# Designing an antibody Fv against the helices of IF-2

The site on translation initiation factor IF-2 from Aurantimonadaceae posed a mixed chemical problem: its helices presented a row of acidic side chains beside small, polar and hydrophobic ones, with basic residues nearby. A binder had to complement those charges while covering the surface between them. All structures and binding outcomes here were predicted from modeled complexes rather than measured.

Target: MAKGIDSAIDSVSERVEGICEFLHELDSGKPVDEQALKTAVHDCANVSQSMKSLKRVAERLESQRKPSK

Starting Fv: VH: QVQLQESGPGLVKPSETLSLTCTVSGYSISRRRLWGWIRQPPGKGLEWIGSIRYGVSADYNPSLKTRVTISVDTSKNQFSLKLSSVTAADTAVYYCARIQSLLGDDPDLITYIVEIWGQGTMVTVSS VL: QSALTQPPSASGSPGQSVTISCTGTSSDIGGGYDVSWYQQHPGKAPKLMIYETDFRASGVPDRFSGSKSGNTASLTVSGLQAEDEADYYCSSTDDSDNIVFGGGTKLTVL

The predicted pose of the binder on its target:
């Protein structure tokens, strides 16, 4: 089933939150947790791909709008 | 450390309403994620009951939808389950859960995962 | 008609590998939805082991791995250890946004 763009944005935002939490822990001086690093790398790759997906949805929706003025 | 803890009566009479609360610590429920309920009858498998994202209407398992309400109380950082008109078939361990939505390559495909489980609470429906 | 079908049991000896299957339909796994796997020891809550079909959750040993092809996902546990004895559930999402579970597989370490 197709999802609204809001649901897609929420999903990407959740993944970005996880990356930011890892970066904050790293910045706090904690030792690098290898599994947490692997998760952050995984999430970065998925956010990058998800942004391409969001762009396709946004382009589709914009092409369906009738120009005004 | 995000923790989820169920609370509520362990015994409910047939035809009455089962009411449970999940208290979330270490994360604000108004922030992100979905918050859900999953149950497991004794010796049986897992069944998703429903989920809610703060500020959005809940989604419910179609088999239970007419009897289920999930709601959020942000002032207490809690979410709740109400299941009406219970029968013996509703006897189960009830888990509250934090659920994450994961968008993949296909913009139309979102997969939900149960990221964190509560400890579970046994609810028996009996006279 | 449970949405996802798992064998009710599986077994192996310590050090061996065991694979648990999870078969769905074109409306869930076969439609491109990812799979997650949960481990449940007796009397305990389930624990997320694998999500996005093949990605291990934090703290999960690398002897746990996942894959899928067509309508079927697989969880493989290599180097089987006594503590791996538990119930295992697969899960996915269907095209109506329902979270669906397999019936569970009881893994016995002989």
């Amino acid at each position: 089933m197709a999802k609204g763009i809001d649901s897609a944005i929420d999903s990407v935002s959740e993944r970005v939150e996880g990356i930011c939490e890892f970066l904050h822990e790293l910045d706090s001086g904690k030792p690098v947790d290898e599994q947490a690093l692997k998760t952050a790398v995984h999430d970065c790759a998925n956010v990058s791909q998800s942004m391409k997906s969001l762009k396709r949805v946004a382009e589709r929706l914009e092409s369906q709008r009738k120009p005004s003025k | 450390q995000v923790q989820l803890q169920e609370s509520g009566p362990g015994l409910v009479k047939p035809s009455e309403t089962l009411s449970l609360t999940c208290t979330v610590s270490g994360y604000s429920i108004s922030r992100r994620r979905l918050w859900g309920w999953i149950r497991q009858p004794p010796g049986k498998g897992l069944e998703w009951i429903g989920s809610i994202r703060y500020g959005v209407s809940a989604d419910y398992n179609p088999s239970l939808k007419t009897r289920v309400t999930i709601s959020v109380d942000t002032s207490k950082n809690q979410f709740s389950l109400k299941l009406s008109s219970v029968t013996a078939a509703d006897t189960a361990v009830y888990y509250c859960a934090r659920i994450q939505s994961l968008l993949g390559d296909d913009p139309d495909l979102i997969t939900y995962i149960v990221e964190i489980w509560g400890q579970g609470t046994m609810v028996t429906v009996s006279s | 008609q449970s949405a996802l079908t798992q064998p009710p049991s599986a077994s192996g000896s310590p050090g061996q590998s065991v694979t648990i299957s999870c078969t769905g339909t074109s409306s869930d796994i076969g439609g491109g939805y990812d799979v997650s796997w949960y481990q449940q020891h007796p009397g305990k809550a389930p624990k997320l082991m694998i999500y996005e079909t093949d990605f291990r959750a934090s703290g999960v040993p690398d002897r746990f791995s996942g894959s899928k092809s067509g309508n079927t996902a697989s969880l493989t546990v290599s180097g089987l250890q006594a503590e791996d004895e538990a119930d295992y559930y697969c899960s996915s999402t269907d095209d109506s946004d329902n979270i669906v579970f397999g019936g569970g597989t009881k893994l016995t370490v002989l």

Binder residues carry HC (heavy chain) or LC (light chain), and residues without a prefix belong to the target. Numbering is sequential along each chain.

## 1. HC R33K

With HC R33K in CDR-H1, computed binding went down from the start. The arginine had formed a salt bridge with target E17 and a backbone hydrogen bond with E14, whereas lysine only rested against E14. Positive charge alone apparently could not replace arginine's reach and hydrogen bonding.

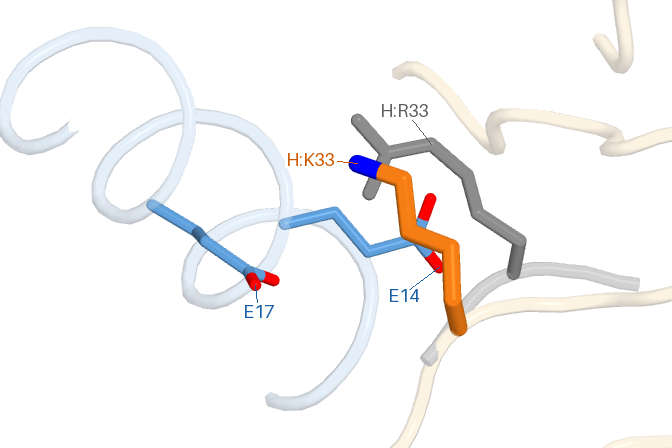
HC R33K is shown with the old side chain gray, the new one orange, and target E14 and E17 blue. These views use one predicted model apiece and draw its polar contacts as dashes; the text counts only contacts that most of the models share.

## 2. HC L102H

HC L102H in CDR-H3 left computed binding about level, and the starting design remained the current lead. A backbone hydrogen bond to target S11 gave way to glancing contacts. Neighboring HC S101 gained a hydrogen bond to S11, perhaps compensating.

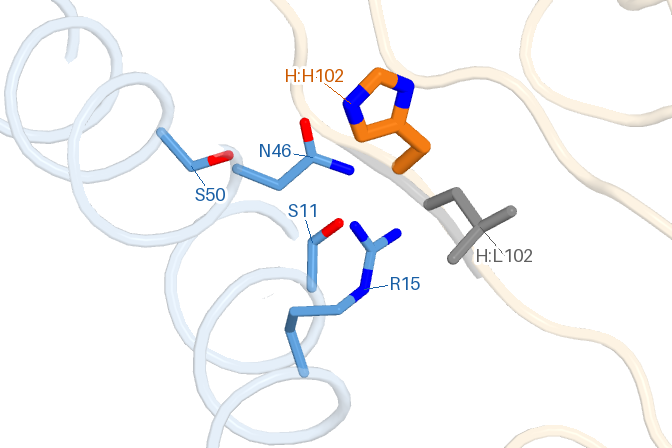
HC L102H is shown with target S11, R15, N46 and S50.

## 3. LC D95F

LC D95F in CDR-L3 was expected to enhance affinity, and this design became the current lead. Aspartate had made no lasting contact, while phenylalanine lay against target M1, plausibly burying nonpolar surface. The gain came although HC R32 lost its contacts with E14 and E17.

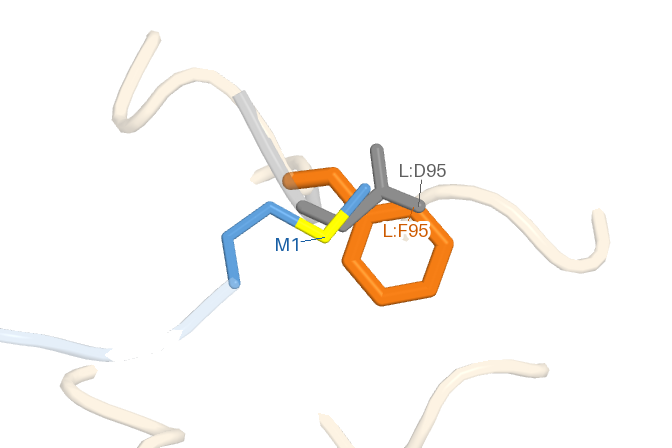
LC D95F is shown with target M1.

## 4. HC L103F

Computed binding went up again with HC L103F, which was carried forward. Leucine had contacted target A8, S50 and S53; phenylalanine lay against A8, S11, V12 and S50 and made a backbone hydrogen bond with R15. The larger ring probably filled the space between the helices better.

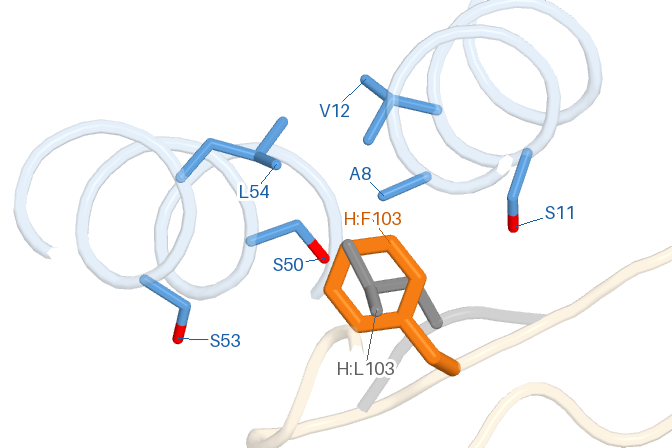
HC L103F is shown among target A8, S11, V12, S50, S53 and L54.

## 5. HC S101K, HC F103Q and HC I110Q

Together, HC S101K, HC F103Q and HC I110Q sent computed binding sharply down, and the complex could not be modeled reliably. In the current lead, the serine hydrogen-bonded to target S11 and E14, the ring sat between the helices, and the isoleucine touched S7. Any of these losses could have mattered.

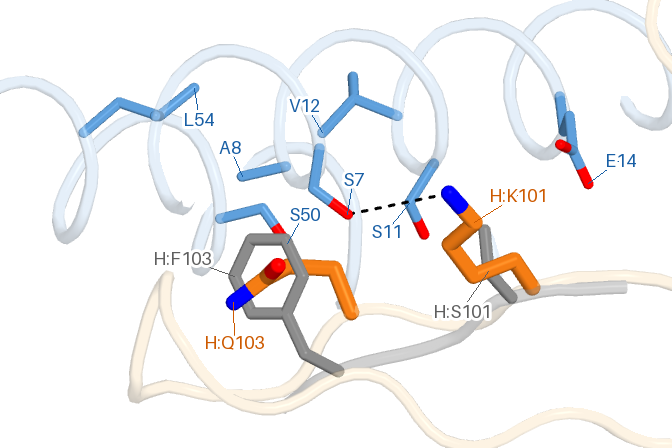
HC F103Q and HC S101K are shown with target A8, S11, V12, E14 and S50.

## 6. HC Q100K

HC Q100K was expected to reduce affinity greatly. This CDR-H3 glutamine had fitted against target E14, which lysine only grazed despite its complementary charge. Nearby target R15 may have made a cation unwelcome.

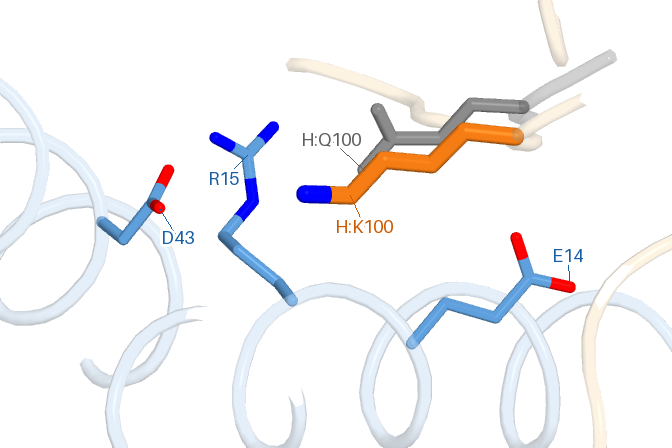
HC Q100K is shown with target E14, R15 and D43.

## 7. LC Y51L

Computed binding fell steeply with the framework substitution LC Y51L, and no dependable pose emerged. Tyrosine had only brushed target T39, too little to explain the result. Its ring may have supported the surrounding loops.

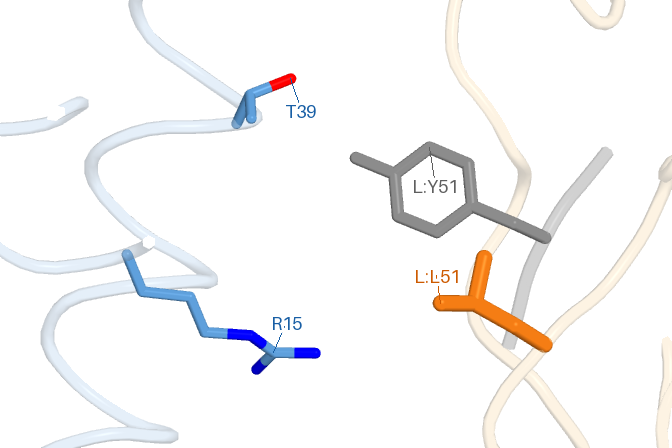
LC Y51L is shown with target R15 and T39.

## 8. HC Y27E, HC L102H and LC F95L

Combining HC Y27E, HC L102H and LC F95L brought computed binding down. HC E27 gave up tyrosine's hydrogen bond to target E17 and put negative charge near E21. HC H102 loosened the contact with R15, and LC L95 lost a backbone hydrogen bond to M1. Histidine had been tolerated earlier, which cast suspicion on the other substitutions without separating them.

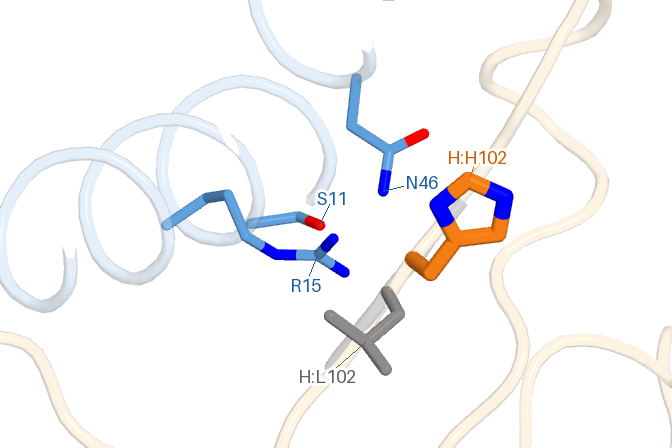
HC L102H is shown with target S11, R15 and N46.

## 9. HC D105L

HC D105L made little difference to computed binding and was not kept. Leucine preserved the backbone hydrogen bond to target S53 and added contact with Q49, suggesting that this CDR-H3 position did not need a charge.

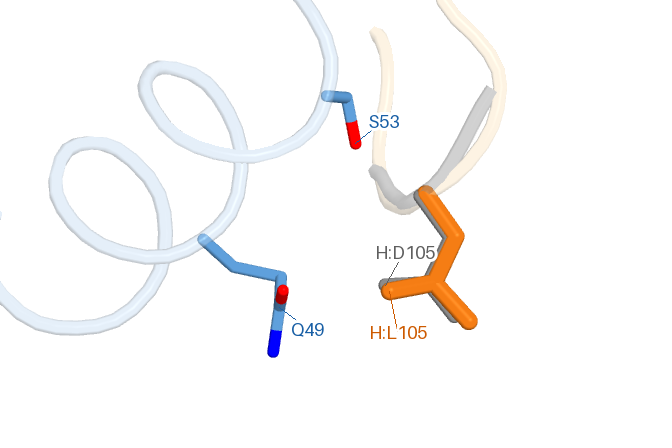
HC D105L is shown with target Q49 and S53.

## 10. HC R31K, HC R32E and HC R53N

The design with HC R31K, HC R32E and HC R53N was expected to reduce affinity severely and had no reliable pose. HC R31 and HC R32 had formed salt bridges with target E17, and HC R53 with D10 and E14. Removing one positive charge and reversing another probably spoiled the match to this acidic helix.

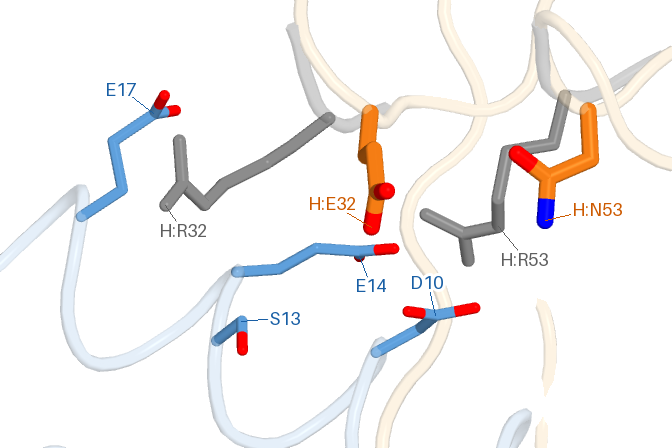
HC R32E and HC R53N are overlaid on the current lead's pose, with target D10, S13, E14 and E17.

## 11. HC L102Y

Computed binding went down with HC L102Y. Tyrosine lay against target R15 just as leucine had, so the local contacts offered no explanation. HC R32 shifted from E14 and E17 toward D10, but it had also done so in designs with unchanged computed binding.

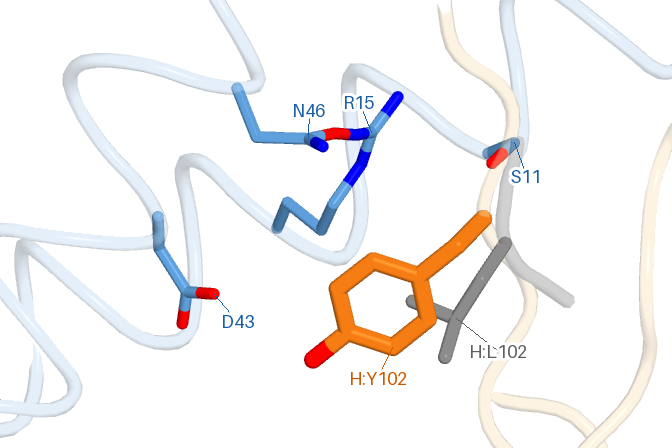
HC L102Y is shown with target S11, R15, D43 and N46.

## 12. HC F103Y, HC D108Y and LC F55Y

HC F103Y, HC D108Y and LC F55Y together drove computed binding far down. Yet each made a new contact: HC Y103 hydrogen-bonded to target S53, HC Y108 reached K3, and LC Y55 bonded to the K38 backbone. Burying a hydroxyl between the helices or losing the aspartate may have been costly, but the contacts did not settle the cause.

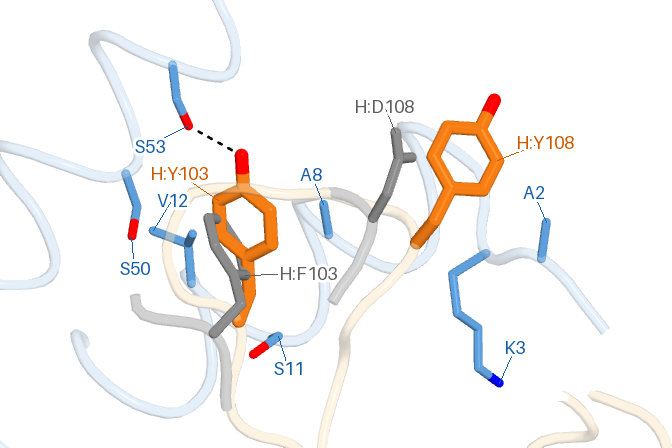
HC F103Y and HC D108Y are shown with target K3, A8, S11, V12, S50 and S53.

## 13. HC D105T

HC D105T was expected to reduce affinity. Threonine lost the backbone hydrogen bond to target S53 that both aspartate and leucine had maintained. Its branching close to the main chain may have altered the loop's shape.

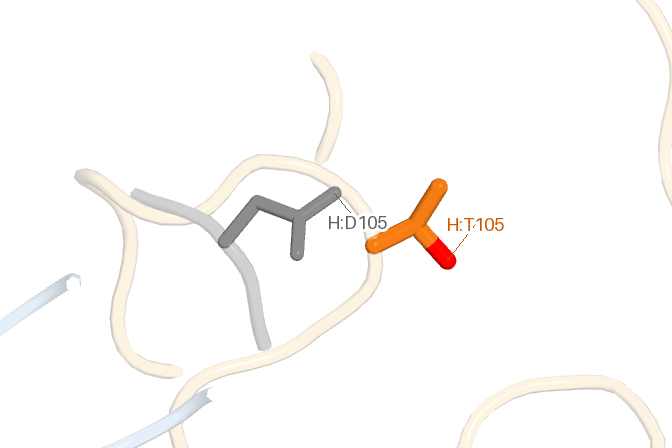
HC D105T is shown with the old binder overlaid on the new pose and no target residue near enough to draw.

## 14. HC Y112V

With HC Y112V, computed binding dropped sharply and the binder could not be placed with confidence. The tyrosine's faint contact with target K3 did not account for this. A role in bracing CDR-H3 seemed possible.

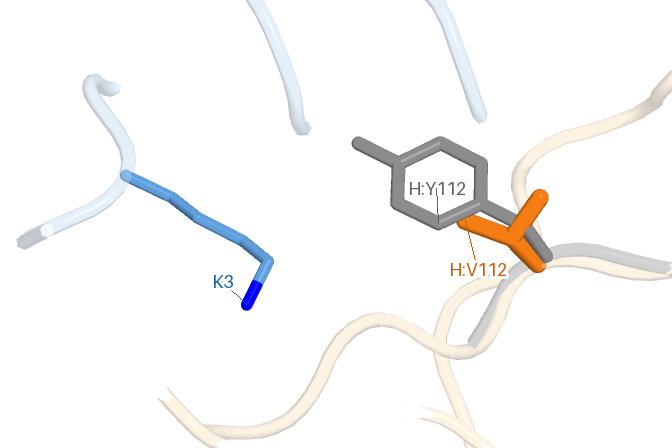
HC Y112V is overlaid on the current lead's pose, with target K3.

## 15. HC Y27T, HC R32N and HC G104V

HC Y27T, HC R32N and HC G104V raised computed binding, and all three entered the current lead. HC T27 relinquished target E17, while HC N32 traded a salt bridge with E17 for a hydrogen bond to D10. Where glycine had made little contact, HC V104 settled against N46 and Q49 and formed a backbone hydrogen bond with S53. HC R33 and HC R98 also gained salt bridges to E21. Better packing and rearranged charge pairs may both have helped; no substitution was tested alone.

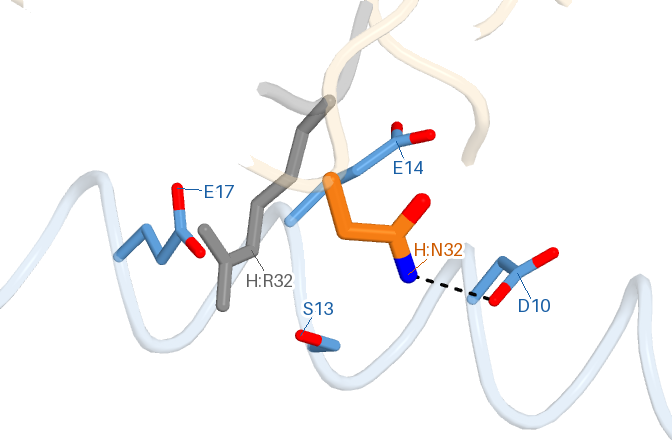
HC R32N is shown with target D10, S13, E14 and E17.

## 16. LC F55Y

Computed binding held roughly steady with LC F55Y in CDR-L2, which was not retained. The ring stayed against target T39 and H42, and a new hydrogen bond to the K38 backbone perhaps only repaid the cost of desolvating the hydroxyl. This pointed toward the HC substitutions as the trouble in design 12.

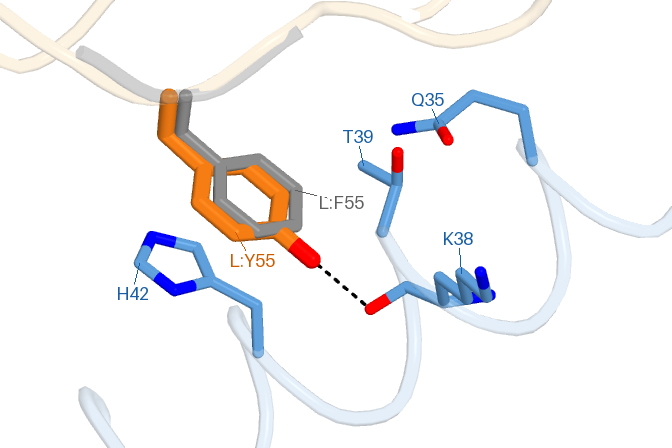
LC F55Y is shown with target Q35, K38, T39 and H42.

## 17. HC Q100Y

HC Q100Y was expected to reduce affinity substantially. Glutamine had only skimmed target E14 and R15 in the current lead; tyrosine pressed against both and hydrogen-bonded to D43. However, HC N32 lost its bond to D10 and HC R98 its salt bridge to E21, suggesting that the ring displaced other parts of the interface.

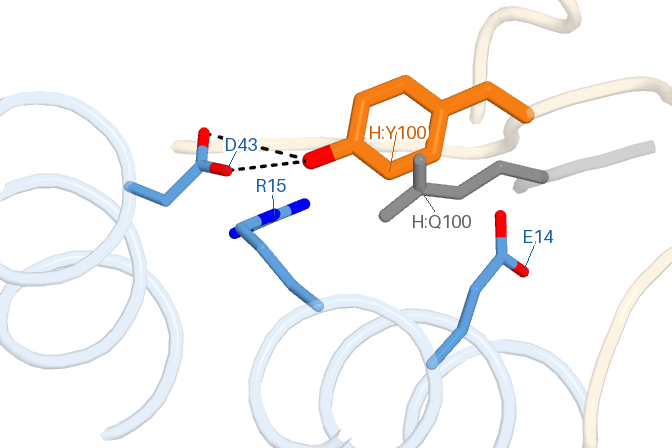
HC Q100Y is shown with target E14, R15 and D43.

## 18. HC R53N, HC Q100E and HC L102E

Computed binding went far down with HC R53N, HC Q100E and HC L102E, leaving no trustworthy pose. The design removed the arginine that bridged target D10 and E14 and added two carboxylates at positions near that acidic helix. Repulsion was a likely contributor, though the individual effects were unresolved.

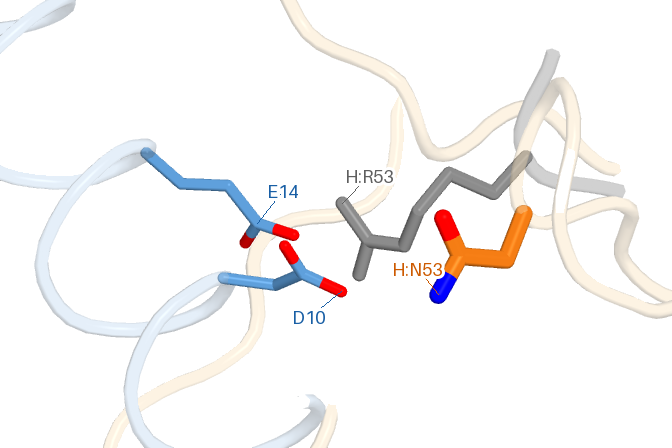
HC R53N is overlaid on the current lead's pose, with target D10 and E14.

## The final design and what the target favored

Design 15 was the best overall, with a confidently modeled interface and computed binding far above the start. It carried LC D95F, HC L103F, HC Y27T, HC R32N and HC G104V.

Final Fv: VH: QVQLQESGPGLVKPSETLSLTCTVSGTSISRNRLWGWIRQPPGKGLEWIGSIRYGVSADYNPSLKTRVTISVDTSKNQFSLKLSSVTAADTAVYYCARIQSLFVDDPDLITYIVEIWGQGTMVTVSS VL: QSALTQPPSASGSPGQSVTISCTGTSSDIGGGYDVSWYQQHPGKAPKLMIYETDFRASGVPDRFSGSKSGNTASLTVSGLQAEDEADYYCSSTDFSDNIVFGGGTKLTVL

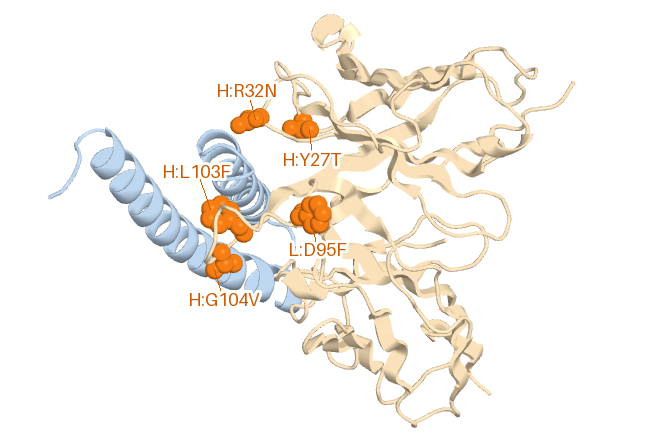
The final complex is shown with the target pale blue, the binder pale orange, and side chains differing from the start as orange spheres.

The predictions favored arginines facing the acidic helix: HC R33 at target E17 and E21, HC R53 at D10 and E14, and HC R98 at E21. Neutral hydrogen-bonding residues, HC N32 and HC S101, accompanied them. Phenylalanine was favored at HC 103, between the helices, and at LC 95, near the target's N-terminus. HC V104 belonged to a favorable combination, and HC 105 accepted aspartate or leucine, both preserving the backbone bond to S53. LC E52 and LC D97 paired with R15 and K3, while either phenylalanine or tyrosine at LC 55 covered T39 and H42.

The predictions argued against lysine at HC 33, lysine or tyrosine in place of HC Q100, tyrosine at HC 102, threonine at HC 105, and combinations adding negative charge near the acidic helix. They also favored keeping LC Y51 and HC Y112, even where those rings scarcely met the target.